Antibody variants against a 2Fe-2S ferredoxin-type protein

The target is a 2Fe-2S ferredoxin-type domain-containing protein. The antibody Fv sits on a site made of a short helix, nearby loops and several strands. All structures and binding effects described here come from computation, not from experiment.

Target sequence: MIKLVVTDREGQVLSVNARAGISVMENIRELDNSVEAICGGLCACATCHVYIDPDWFPRLQSPAGEEQDLLQSLSGFNGARSRLSCQVEVSAELDGMALTIGPEE

Starting Fv: VH: QVQLVQSGAEVKKPGSSVKVSCKASGGSFWKFRIHWVRQAPGQGLEWMGGITADYDTADYNQRFKGRVTITADESTSTAYMELSSLRSEDTAVYYCARHNGKGLPESGFYYWGQGTLVTVSS VL: DIVMTQTPLSLSVTPGQPASISCRSSQSHGHSNALIIHHWYLQKPGQSPQLLIYFVSDRASGVPDRFSGSGSGTDFTLKISRVEAEDVGVYYCMQKFDVLYTFGQGTKLEIK

Modelled complex:
Amino acid sequence: MIKLVVTDREGQVLSVNARAGISVMENIRELDNSVEAICGGLCACATCHVYIDPDWFPRLQSPAGEEQDLLQSLSGFNGARSRLSCQVEVSAELDGMALTIGPEE
Amino acid sequence: QVQLVQSGAEVKKPGSSVKVSCKASGGSFWKFRIHWVRQAPGQGLEWMGGITADYDTADYNQRFKGRVTITADESTSTAYMELSSLRSEDTAVYYCARHNGKGLPESGFYYWGQGTLVTVSS
Amino acid sequence: DIVMTQTPLSLSVTPGQPASISCRSSQSHGHSNALIIHHWYLQKPGQSPQLLIYFVSDRASGVPDRFSGSGSGTDFTLKISRVEAEDVGVYYCMQKFDVLYTFGQGTKLEIK
Repeated sequence: MIKLVVTDREGQVLSVNARAGISVMENIRELDNSVEAICGGLCACATCHVYIDPDWFPRLQSPAGEEQDLLQSLSGFNGARSRLSCQVEVSAELDGMALTIGPEE
Repeated sequence: QVQLVQSGAEVKKPGSSVKVSCKASGGSFWKFRIHWVRQAPGQGLEWMGGITADYDTADYNQRFKGRVTITADESTSTAYMELSSLRSEDTAVYYCARHNGKGLPESGFYYWGQGTLVTVSS
Repeated sequence: DIVMTQTPLSLSVTPGQPASISCRSSQSHGHSNALIIHHWYLQKPGQSPQLLIYFVSDRASGVPDRFSGSGSGTDFTLKISRVEAEDVGVYYCMQKFDVLYTFGQGTKLEIK
């Protein structure tokens, strides 16, 4: 079983039982105070912004150019933590990954 | 297989600076944060900060933010901790530490350096 | 800032007897079932610290099953079911909040 450690926008830390093979966004979007994901994961907006814990961030595949462009437009952008959660696929290697829901834009 | 080897003991005068090195081998230096923890004689462990070498970003314990600088050199797989404006209470053993690697769940600091004694005396 | 408070600060235990160490966080992390990034370390005399327990209750590689961790919210416990001579040292809890780490002040375990 894969678990994500998610800090919501109110600072609450939640353990999420995550399904492999779908995105982080799809696993967390139903949580209270979570990502809006308005574009549904099409990488056409930045409403699924999360901060990946720096102990995990370098272990992820680098964002593609389109993701990077959207992220850099955010007022809350942090180049050492920011990802669009729709662009991060959950796998067994991510068991225990910590992340924080990004601010509302 | 991962090893963290630190620089040797140092004796420093108050007001000076010290720079301790931590050379990593046996793993992917780029993918892991290197943490620094100190321990004054007879005292407990104190987290000082950590660096992600790939992104050249460091986070610091608020107690040290004004005096500590943590850096990394990717070409040598070496992290550095520099503490400035040394005082006698900075006499301590300084450790570097790292999380466990691939194929294991995220864990605490699994790999530790041997420690570097820094003595601050006049 | 998170403060981690350990009790007791010192234990003297007869070999073969149980031991229990408490660690209390100054800050709650959310729901009762939340996975807390909370770890335990042992520093044996003259050695670097070594990881014992991670994620509240998971034993690190090579740690005997006589060591167990539990807890939730702000209260965490390390238990040793039967203390052995090799368990002598100082035990530290550590918790991660956001990107920062905080150690407890330590609990010294001695053999009586």

Numbering is sequential along each chain. Antibody residues are marked VH or VL, and unmarked residues belong to the target. Initially, both chains surround Asp55, VH covers Pro58 in the helix, and VL reaches the strands at Val5, Val13 and Leu14. Each variant is built on and compared with the parent sequence, the best design so far.

1. VL H31N and K96Y replace a histidine resting on Leu14 and a lysine salt-bridged to Asp53 and Asp55. Predicted binding is greatly reduced, and the parent sequence stays. No reliable complex is modelled, plausibly because the aspartates lose a positive partner, though either mutation could contribute.

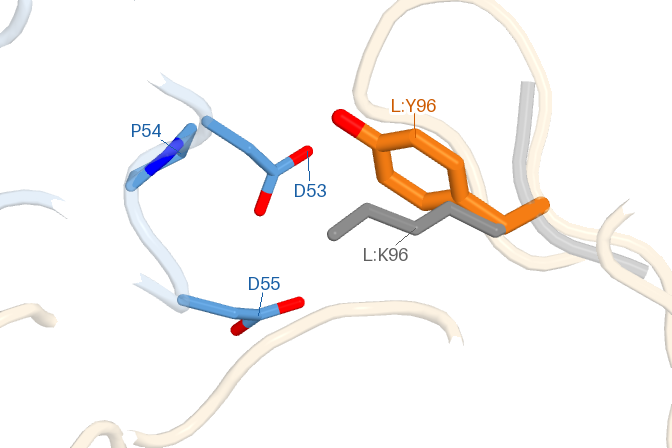
VL K96Y is overlaid on the parent pose near Asp53 and Asp55, with the old side chain gray, the new one orange and target residues blue. The close-ups each come from a single predicted structure, whose polar contacts are dashed; some don't hold up in repeat predictions, and the text doesn't count them.

2. VL H29I, H31N and L35M alter residues touching Val13, Leu14 and Val5, respectively, the first also through a backbone hydrogen bond. Predicted binding is essentially unchanged, and the mutations are not kept. None of the replacements touches the target consistently, suggesting that the original contacts add little here.

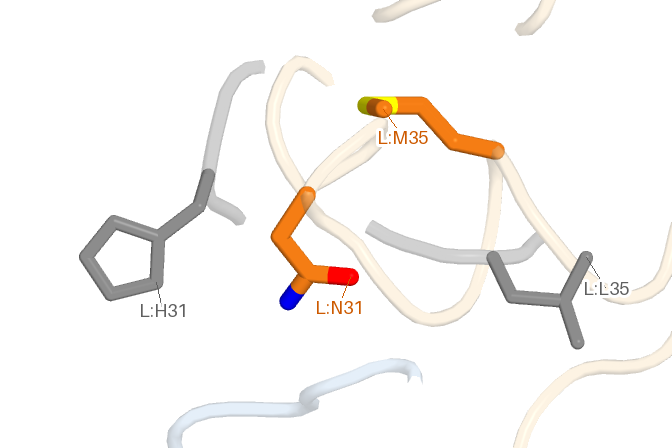
VL H31N and L35M are shown with the parent overlaid on the variant's pose.

3. VH T52I and E106Y change a threonine against Pro58 and a glutamate lying on Trp56, near the similarly charged Asp55. The variant scores far below the parent sequence and is dropped. Its placement is uncertain, so contacts cannot explain the loss.

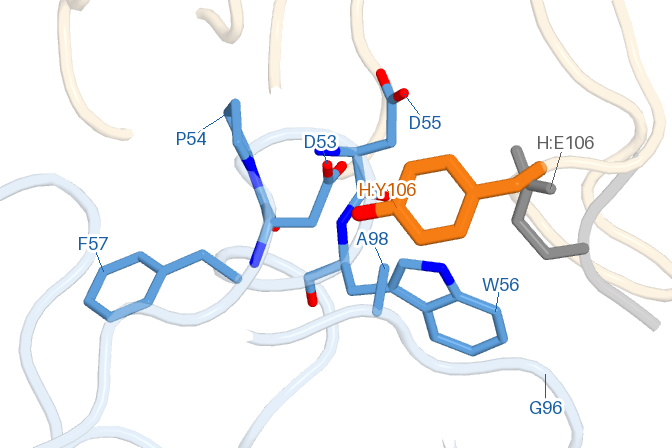
VH E106Y is overlaid on the parent pose near Asp55, Trp56 and Gly96.

4. VH L104D and E106I replace a leucine grazing Arg59 and that same glutamate. Predicted affinity is much lower, and neither is kept. No dependable pose emerges; the added aspartate may be unwelcome near the acidic loops, or isoleucine may fit poorly.

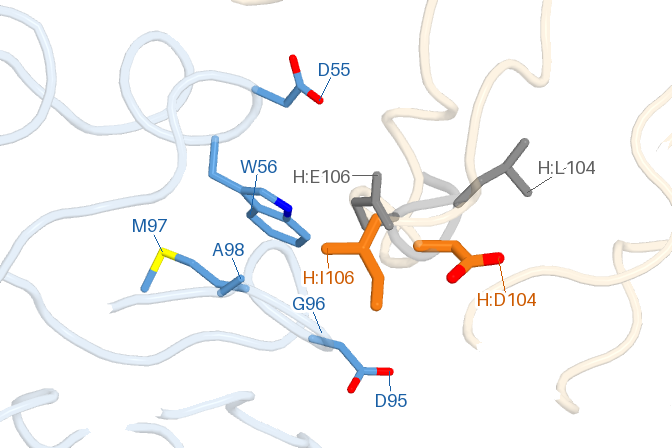
VH E106I and L104D appear with Asp55, Trp56 and Asp95.

5. VH E106S alone changes the glutamate beside Asp55 and Trp56. It is predicted to strengthen binding and enters the parent sequence. The serine hydrogen-bonds to the backbone of Asp95, while its own backbone bonds to Arg59. Relief of charge repulsion probably helps. Tyrosine and isoleucine also removed the charge, so their shape or their accompanying mutations may have outweighed that benefit.

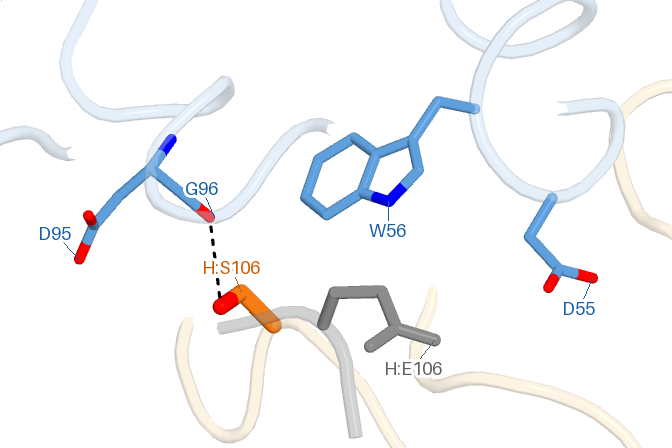
VH E106S is shown beside Asp55, Trp56 and Asp95.

6. VH D54K and S106R join VL L35W, replacing an aspartate without lasting contacts, the serine bonded to Arg59 and Asp95, and the leucine on Val5. Predicted binding is improved, and all three carry forward. VH Arg106 forms a salt bridge with Asp95 and lies against Trp56 and Gly96, VL Trp35 meets Val13, and VH Lys54 brushes Pro58 and Ser62. VH Leu104 and VH Pro105 also gain packing. Added positive charge may suit this acidic site, but no mutation is isolated.

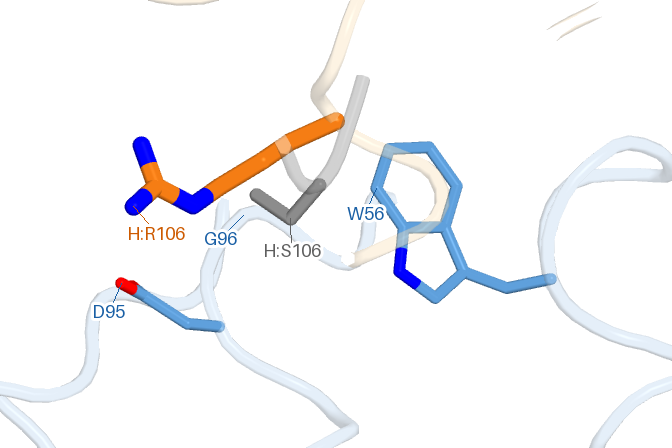
VH S106R is shown with Trp56, Asp95 and Gly96.

7. VL A34I enlarges an alanine nestled against Val13 and Leu14. This variant is expected to be a weaker binder and is set aside. The isoleucine and VL Asn33 bond to the Val13 backbone, but VL His31 loses its strand contacts and VH Arg106 leaves Trp56. The added bulk seems to rearrange the loop.

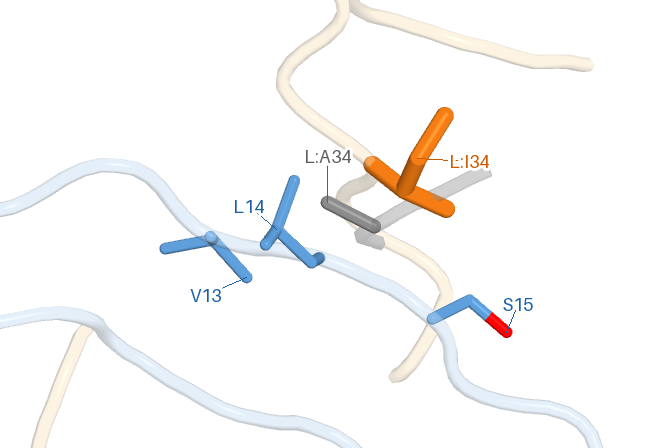
VL A34I appears beside Val13, Leu14 and Ser15.

8. VH R33K, VH P105N and VL I37Y change an arginine on Pro54 that pairs with Asp55, a proline on Trp56 and Arg59, and an isoleucine now on Trp56. Predicted affinity is far lower, so the parent sequence stands. With no trustworthy pose, disturbed packing around Trp56 is only a possible cause.

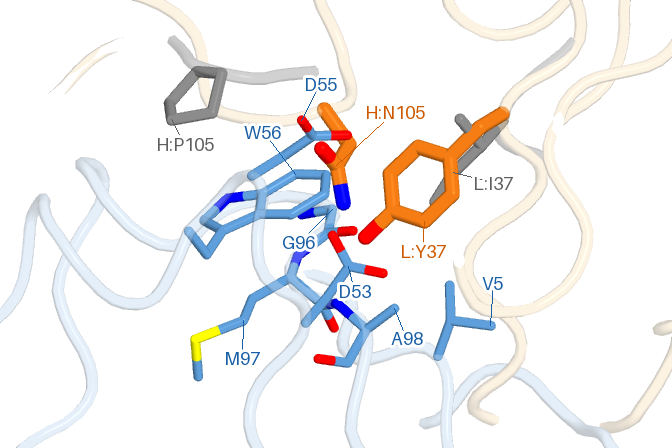
VH P105N and VL I37Y are overlaid on the parent pose near Val5, Asp55 and Trp56.

9. VH P105W and VL A34I enlarge the proline on Trp56 and Arg59 and the alanine on Val13 and Leu14. The pair is predicted to weaken binding sharply and is discarded. The model finds no convincing placement. Since VL A34I alone costs less, tryptophan probably adds a penalty, perhaps through crowding.

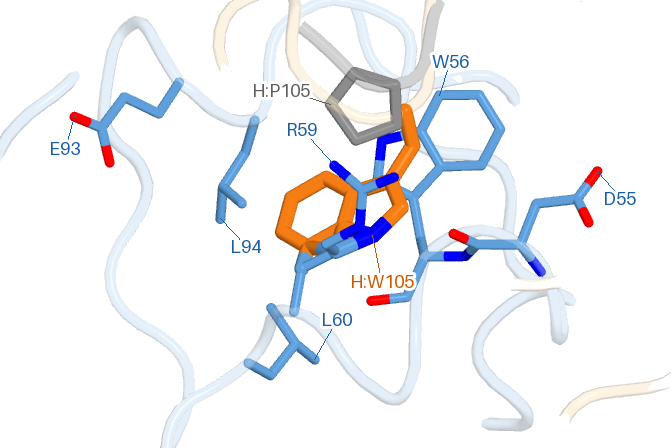
VH P105W is shown near Trp56, Arg59 and Glu93.

10. VH T57L and G101Y replace a threonine touching Ala80 and a glycine just within reach of Arg59. The variant scores far below the parent sequence, which is retained. Its binding geometry is unresolved; losing glycine might restrict the CDR-H3 backbone, but the effects cannot be separated.

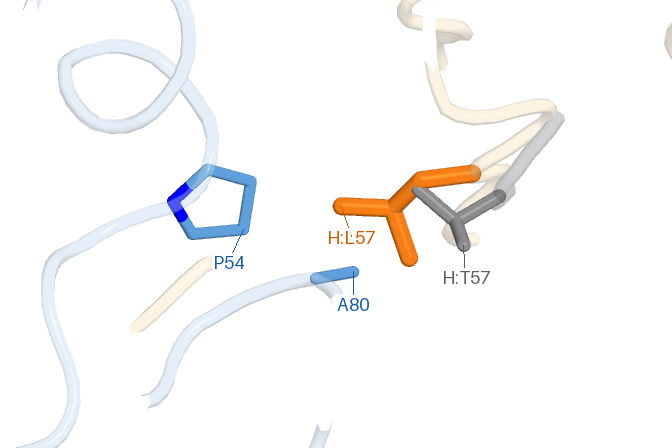
VH T57L appears with Pro54 and Ala80.

11. VH R33T, VH T52Y and VL N33L alter the arginine paired with Asp55, the threonine on Pro58 and an asparagine hydrogen-bonded to Ser15. Predicted binding is severely reduced, and none is kept. No reliable pose results. Threonine cannot supply the salt bridge, nor leucine the side-chain hydrogen bonds, so lost polar pairing is a plausible cause.

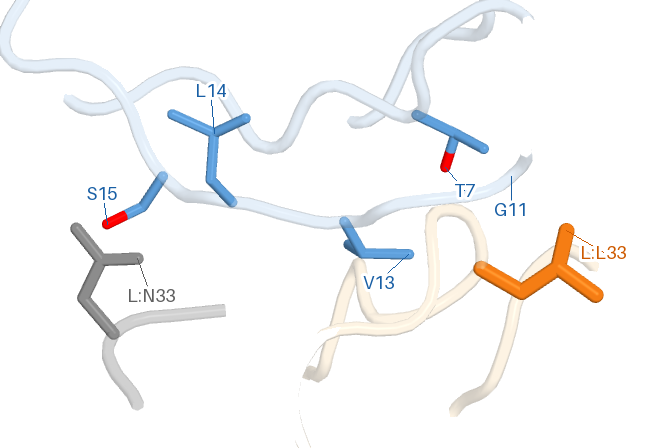
VL N33L is overlaid on the parent pose near Val13, Leu14 and Ser15.

12. VH R106S and VL A34G shorten the arginine paired with Asp95 and the alanine on Val13 and Leu14. Predicted affinity is lower, leaving the parent sequence in place. Serine still contacts Asp95, but glycine makes no lasting contact, and VH Arg33 loses its salt bridge to Asp55. New contacts from VL Trp35 and VL Asp98 apparently fail to compensate.

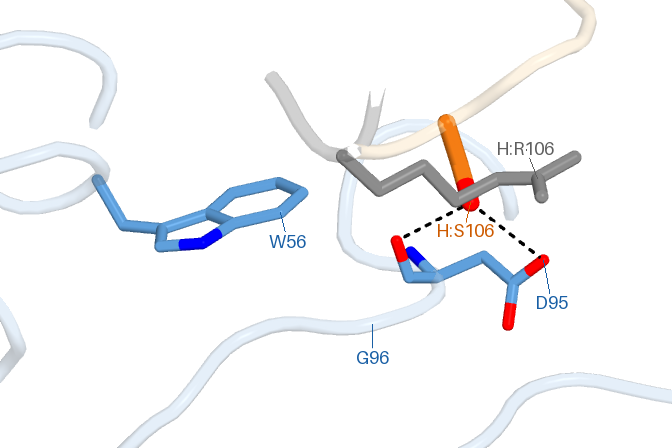
VH R106S is shown beside Trp56, Asp95 and Gly96.

13. VH Y55F, VH L104H and VL H31I change a tyrosine over Phe57, Pro58 and Ala80, a leucine on Glu93 and Asp95, and a histidine on Val13 and Leu14. Expected to be a much weaker binder, this variant is dropped. Phenylalanine preserves the packing, but the new histidine only skims Arg59, isoleucine disengages, and VL Asn33 loses its bonds to Ser15. This suggests trouble mainly with the latter two mutations.

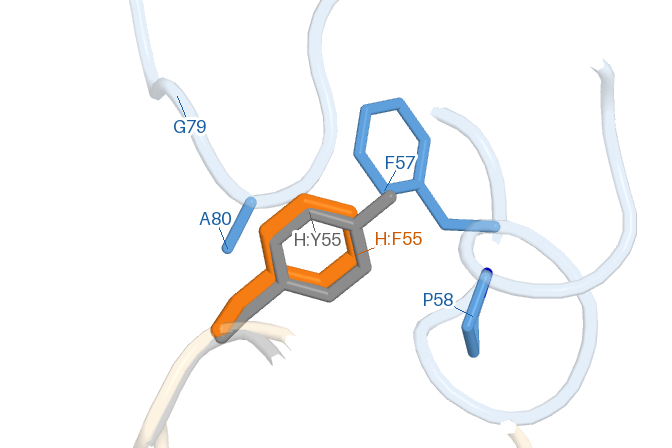
VH Y55F appears with Phe57, Pro58 and Ala80.

14. VL G30L and A34V enlarge a glycine grazing Gln12 and Val13 and the alanine on Val13 and Leu14. Predicted binding is greatly reduced, and neither carries forward. Both new side chains touch the strand, yet VL Asn33 again loses its hydrogen bonds to Ser15. Extra nonpolar contact may be a poor exchange for them.

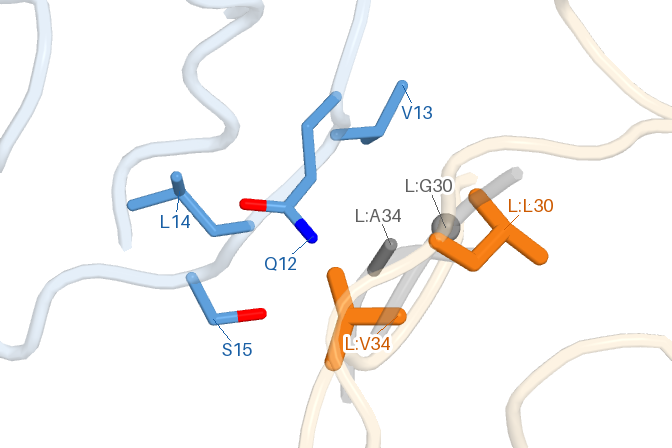
VL A34V and G30L are shown along Gln12, Val13, Leu14 and Ser15.

15. VL K96A removes the lysine bridging Asp53 and Asp55. It is predicted to weaken binding drastically and is rejected. The complex can no longer be modelled with confidence. This single mutation, consistent with variant 1, suggests that the acidic loop needs a positive partner here.

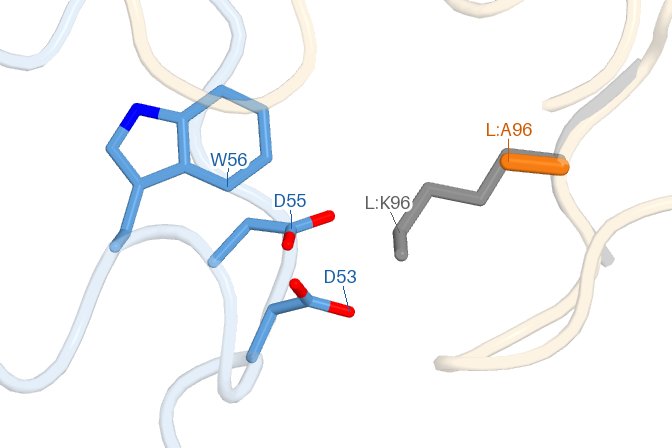
VL K96A is overlaid on the parent pose near Asp53, Asp55 and Trp56.

16. VL N33S shortens the asparagine bonded to Ser15. The variant scores below the parent sequence and is not adopted. Serine makes only glancing contact with Ser15, and VL Ile37 leaves Trp56. Although polar, serine probably lacks the amide's reach and bonding geometry.

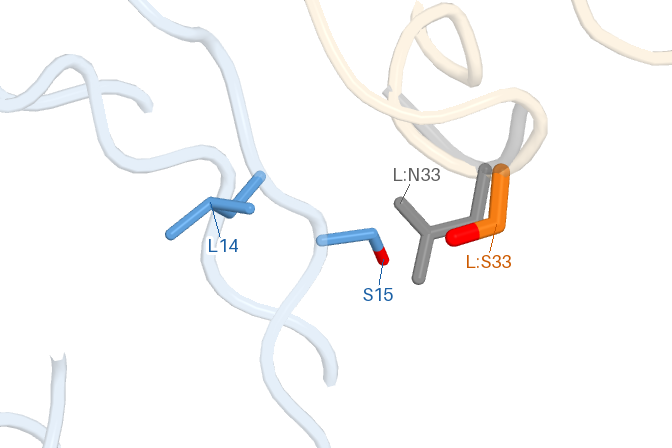
VL N33S appears beside Leu14 and Ser15.

17. VH H99L and R106S replace a histidine hydrogen-bonded to Asp55 and the arginine on Trp56, Asp95 and Gly96. Predicted affinity is higher, and this becomes the parent sequence. Leucine lies against Asp55 and Trp56, and serine touches Asp95. The VH Gly101 backbone bonds to Arg59, although VH Arg33 loses its salt bridge. Since VH R106S also occurs in the lower-scoring variant 12, leucine's nonpolar fit against Trp56 is a plausible but unisolated cause.

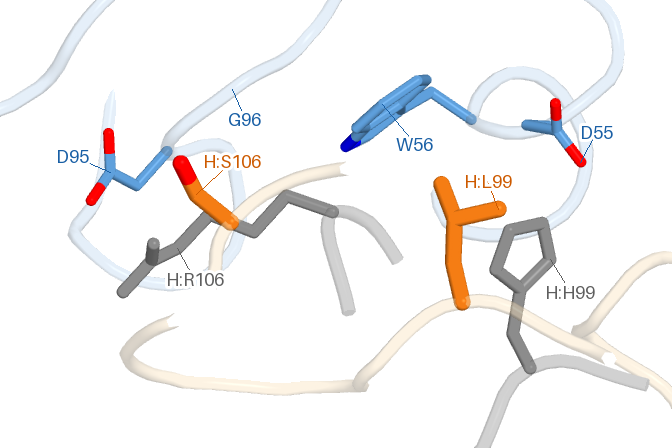
VH R106S and H99L are shown with Asp55, Trp56 and Asp95.

18. VH T52M, VL I37L and VL F55R change the threonine on Pro58, an isoleucine on Val5, and a phenylalanine over Lys3, Val5 and Gly96. Predicted binding is much reduced, so the parent sequence stays. Methionine extends to Pro54 and Ala80, leucine keeps Val5, and arginine pairs with Asp95. However, the antibody shifts, separating VH Leu99 from Trp56 and breaking hydrogen bonds to Pro58 and Arg59, which likely outweighs the gains.

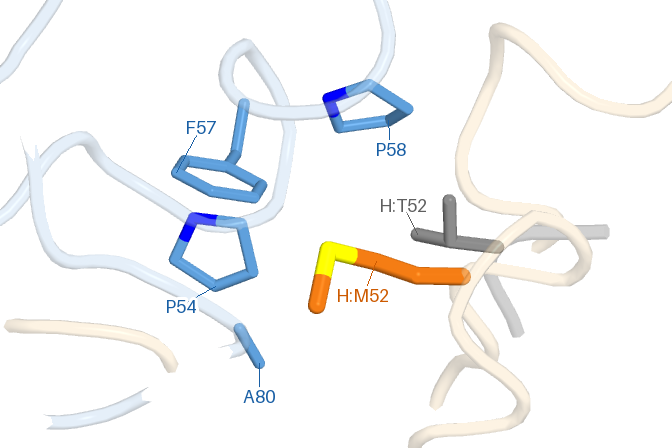
VH T52M appears with Pro54, Pro58 and Ala80.

The best design overall is variant 17, which scores far above the start and has a confidently modelled interface. Its net mutations are VH D54K, VH H99L, VH E106S and VL L35W.

Final Fv: VH: QVQLVQSGAEVKKPGSSVKVSCKASGGSFWKFRIHWVRQAPGQGLEWMGGITAKYDTADYNQRFKGRVTITADESTSTAYMELSSLRSEDTAVYYCARLNGKGLPSSGFYYWGQGTLVTVSS VL: DIVMTQTPLSLSVTPGQPASISCRSSQSHGHSNAWIIHHWYLQKPGQSPQLLIYFVSDRASGVPDRFSGSGSGTDFTLKISRVEAEDVGVYYCMQKFDVLYTFGQGTKLEIK

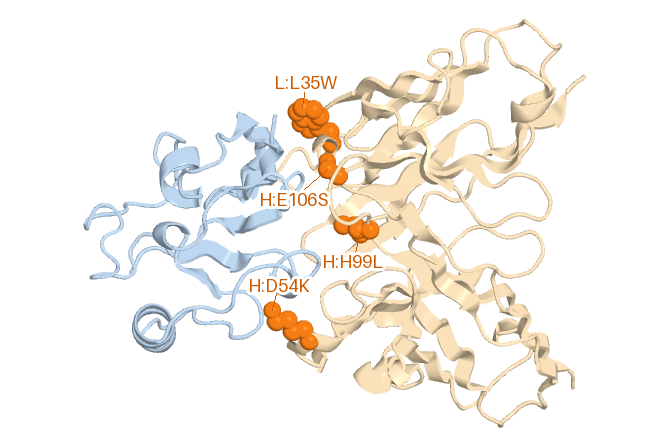
The whole final complex shows the target in pale blue and the Fv in pale orange, with side chains that differ from the start as orange spheres.

The predictions favor a binder that complements the acidic loop, with lysine at VL 96 for Asp53 and hydrogen bonds to Asp55 from VH His35 and VL Tyr101. Nearby, they favor nonpolar leucine at VH 99 against Trp56, combined with serine at VH 106. Around Pro58, the preferred design has compact VH Thr52, aromatic VH Tyr55 and VH Lys54 bonding to the target backbone. Hydrophobic VL Ile36, VL Ile37 and VL Phe55 cover Val5, while VL Asp58 and VL Asp98 pair with Lys3 and Arg81, respectively.

The predictions disfavor glutamate at VH 106 and loss of VL Lys96. They also argue against enlarging VL Ala34 or shortening VL Asn33, although neither is among the final contacts. Bulky additions at VH 52, 101 and 105 fare poorly, but only combinations test them. In general, the models disfavor new contacts that come at the expense of the surrounding fit.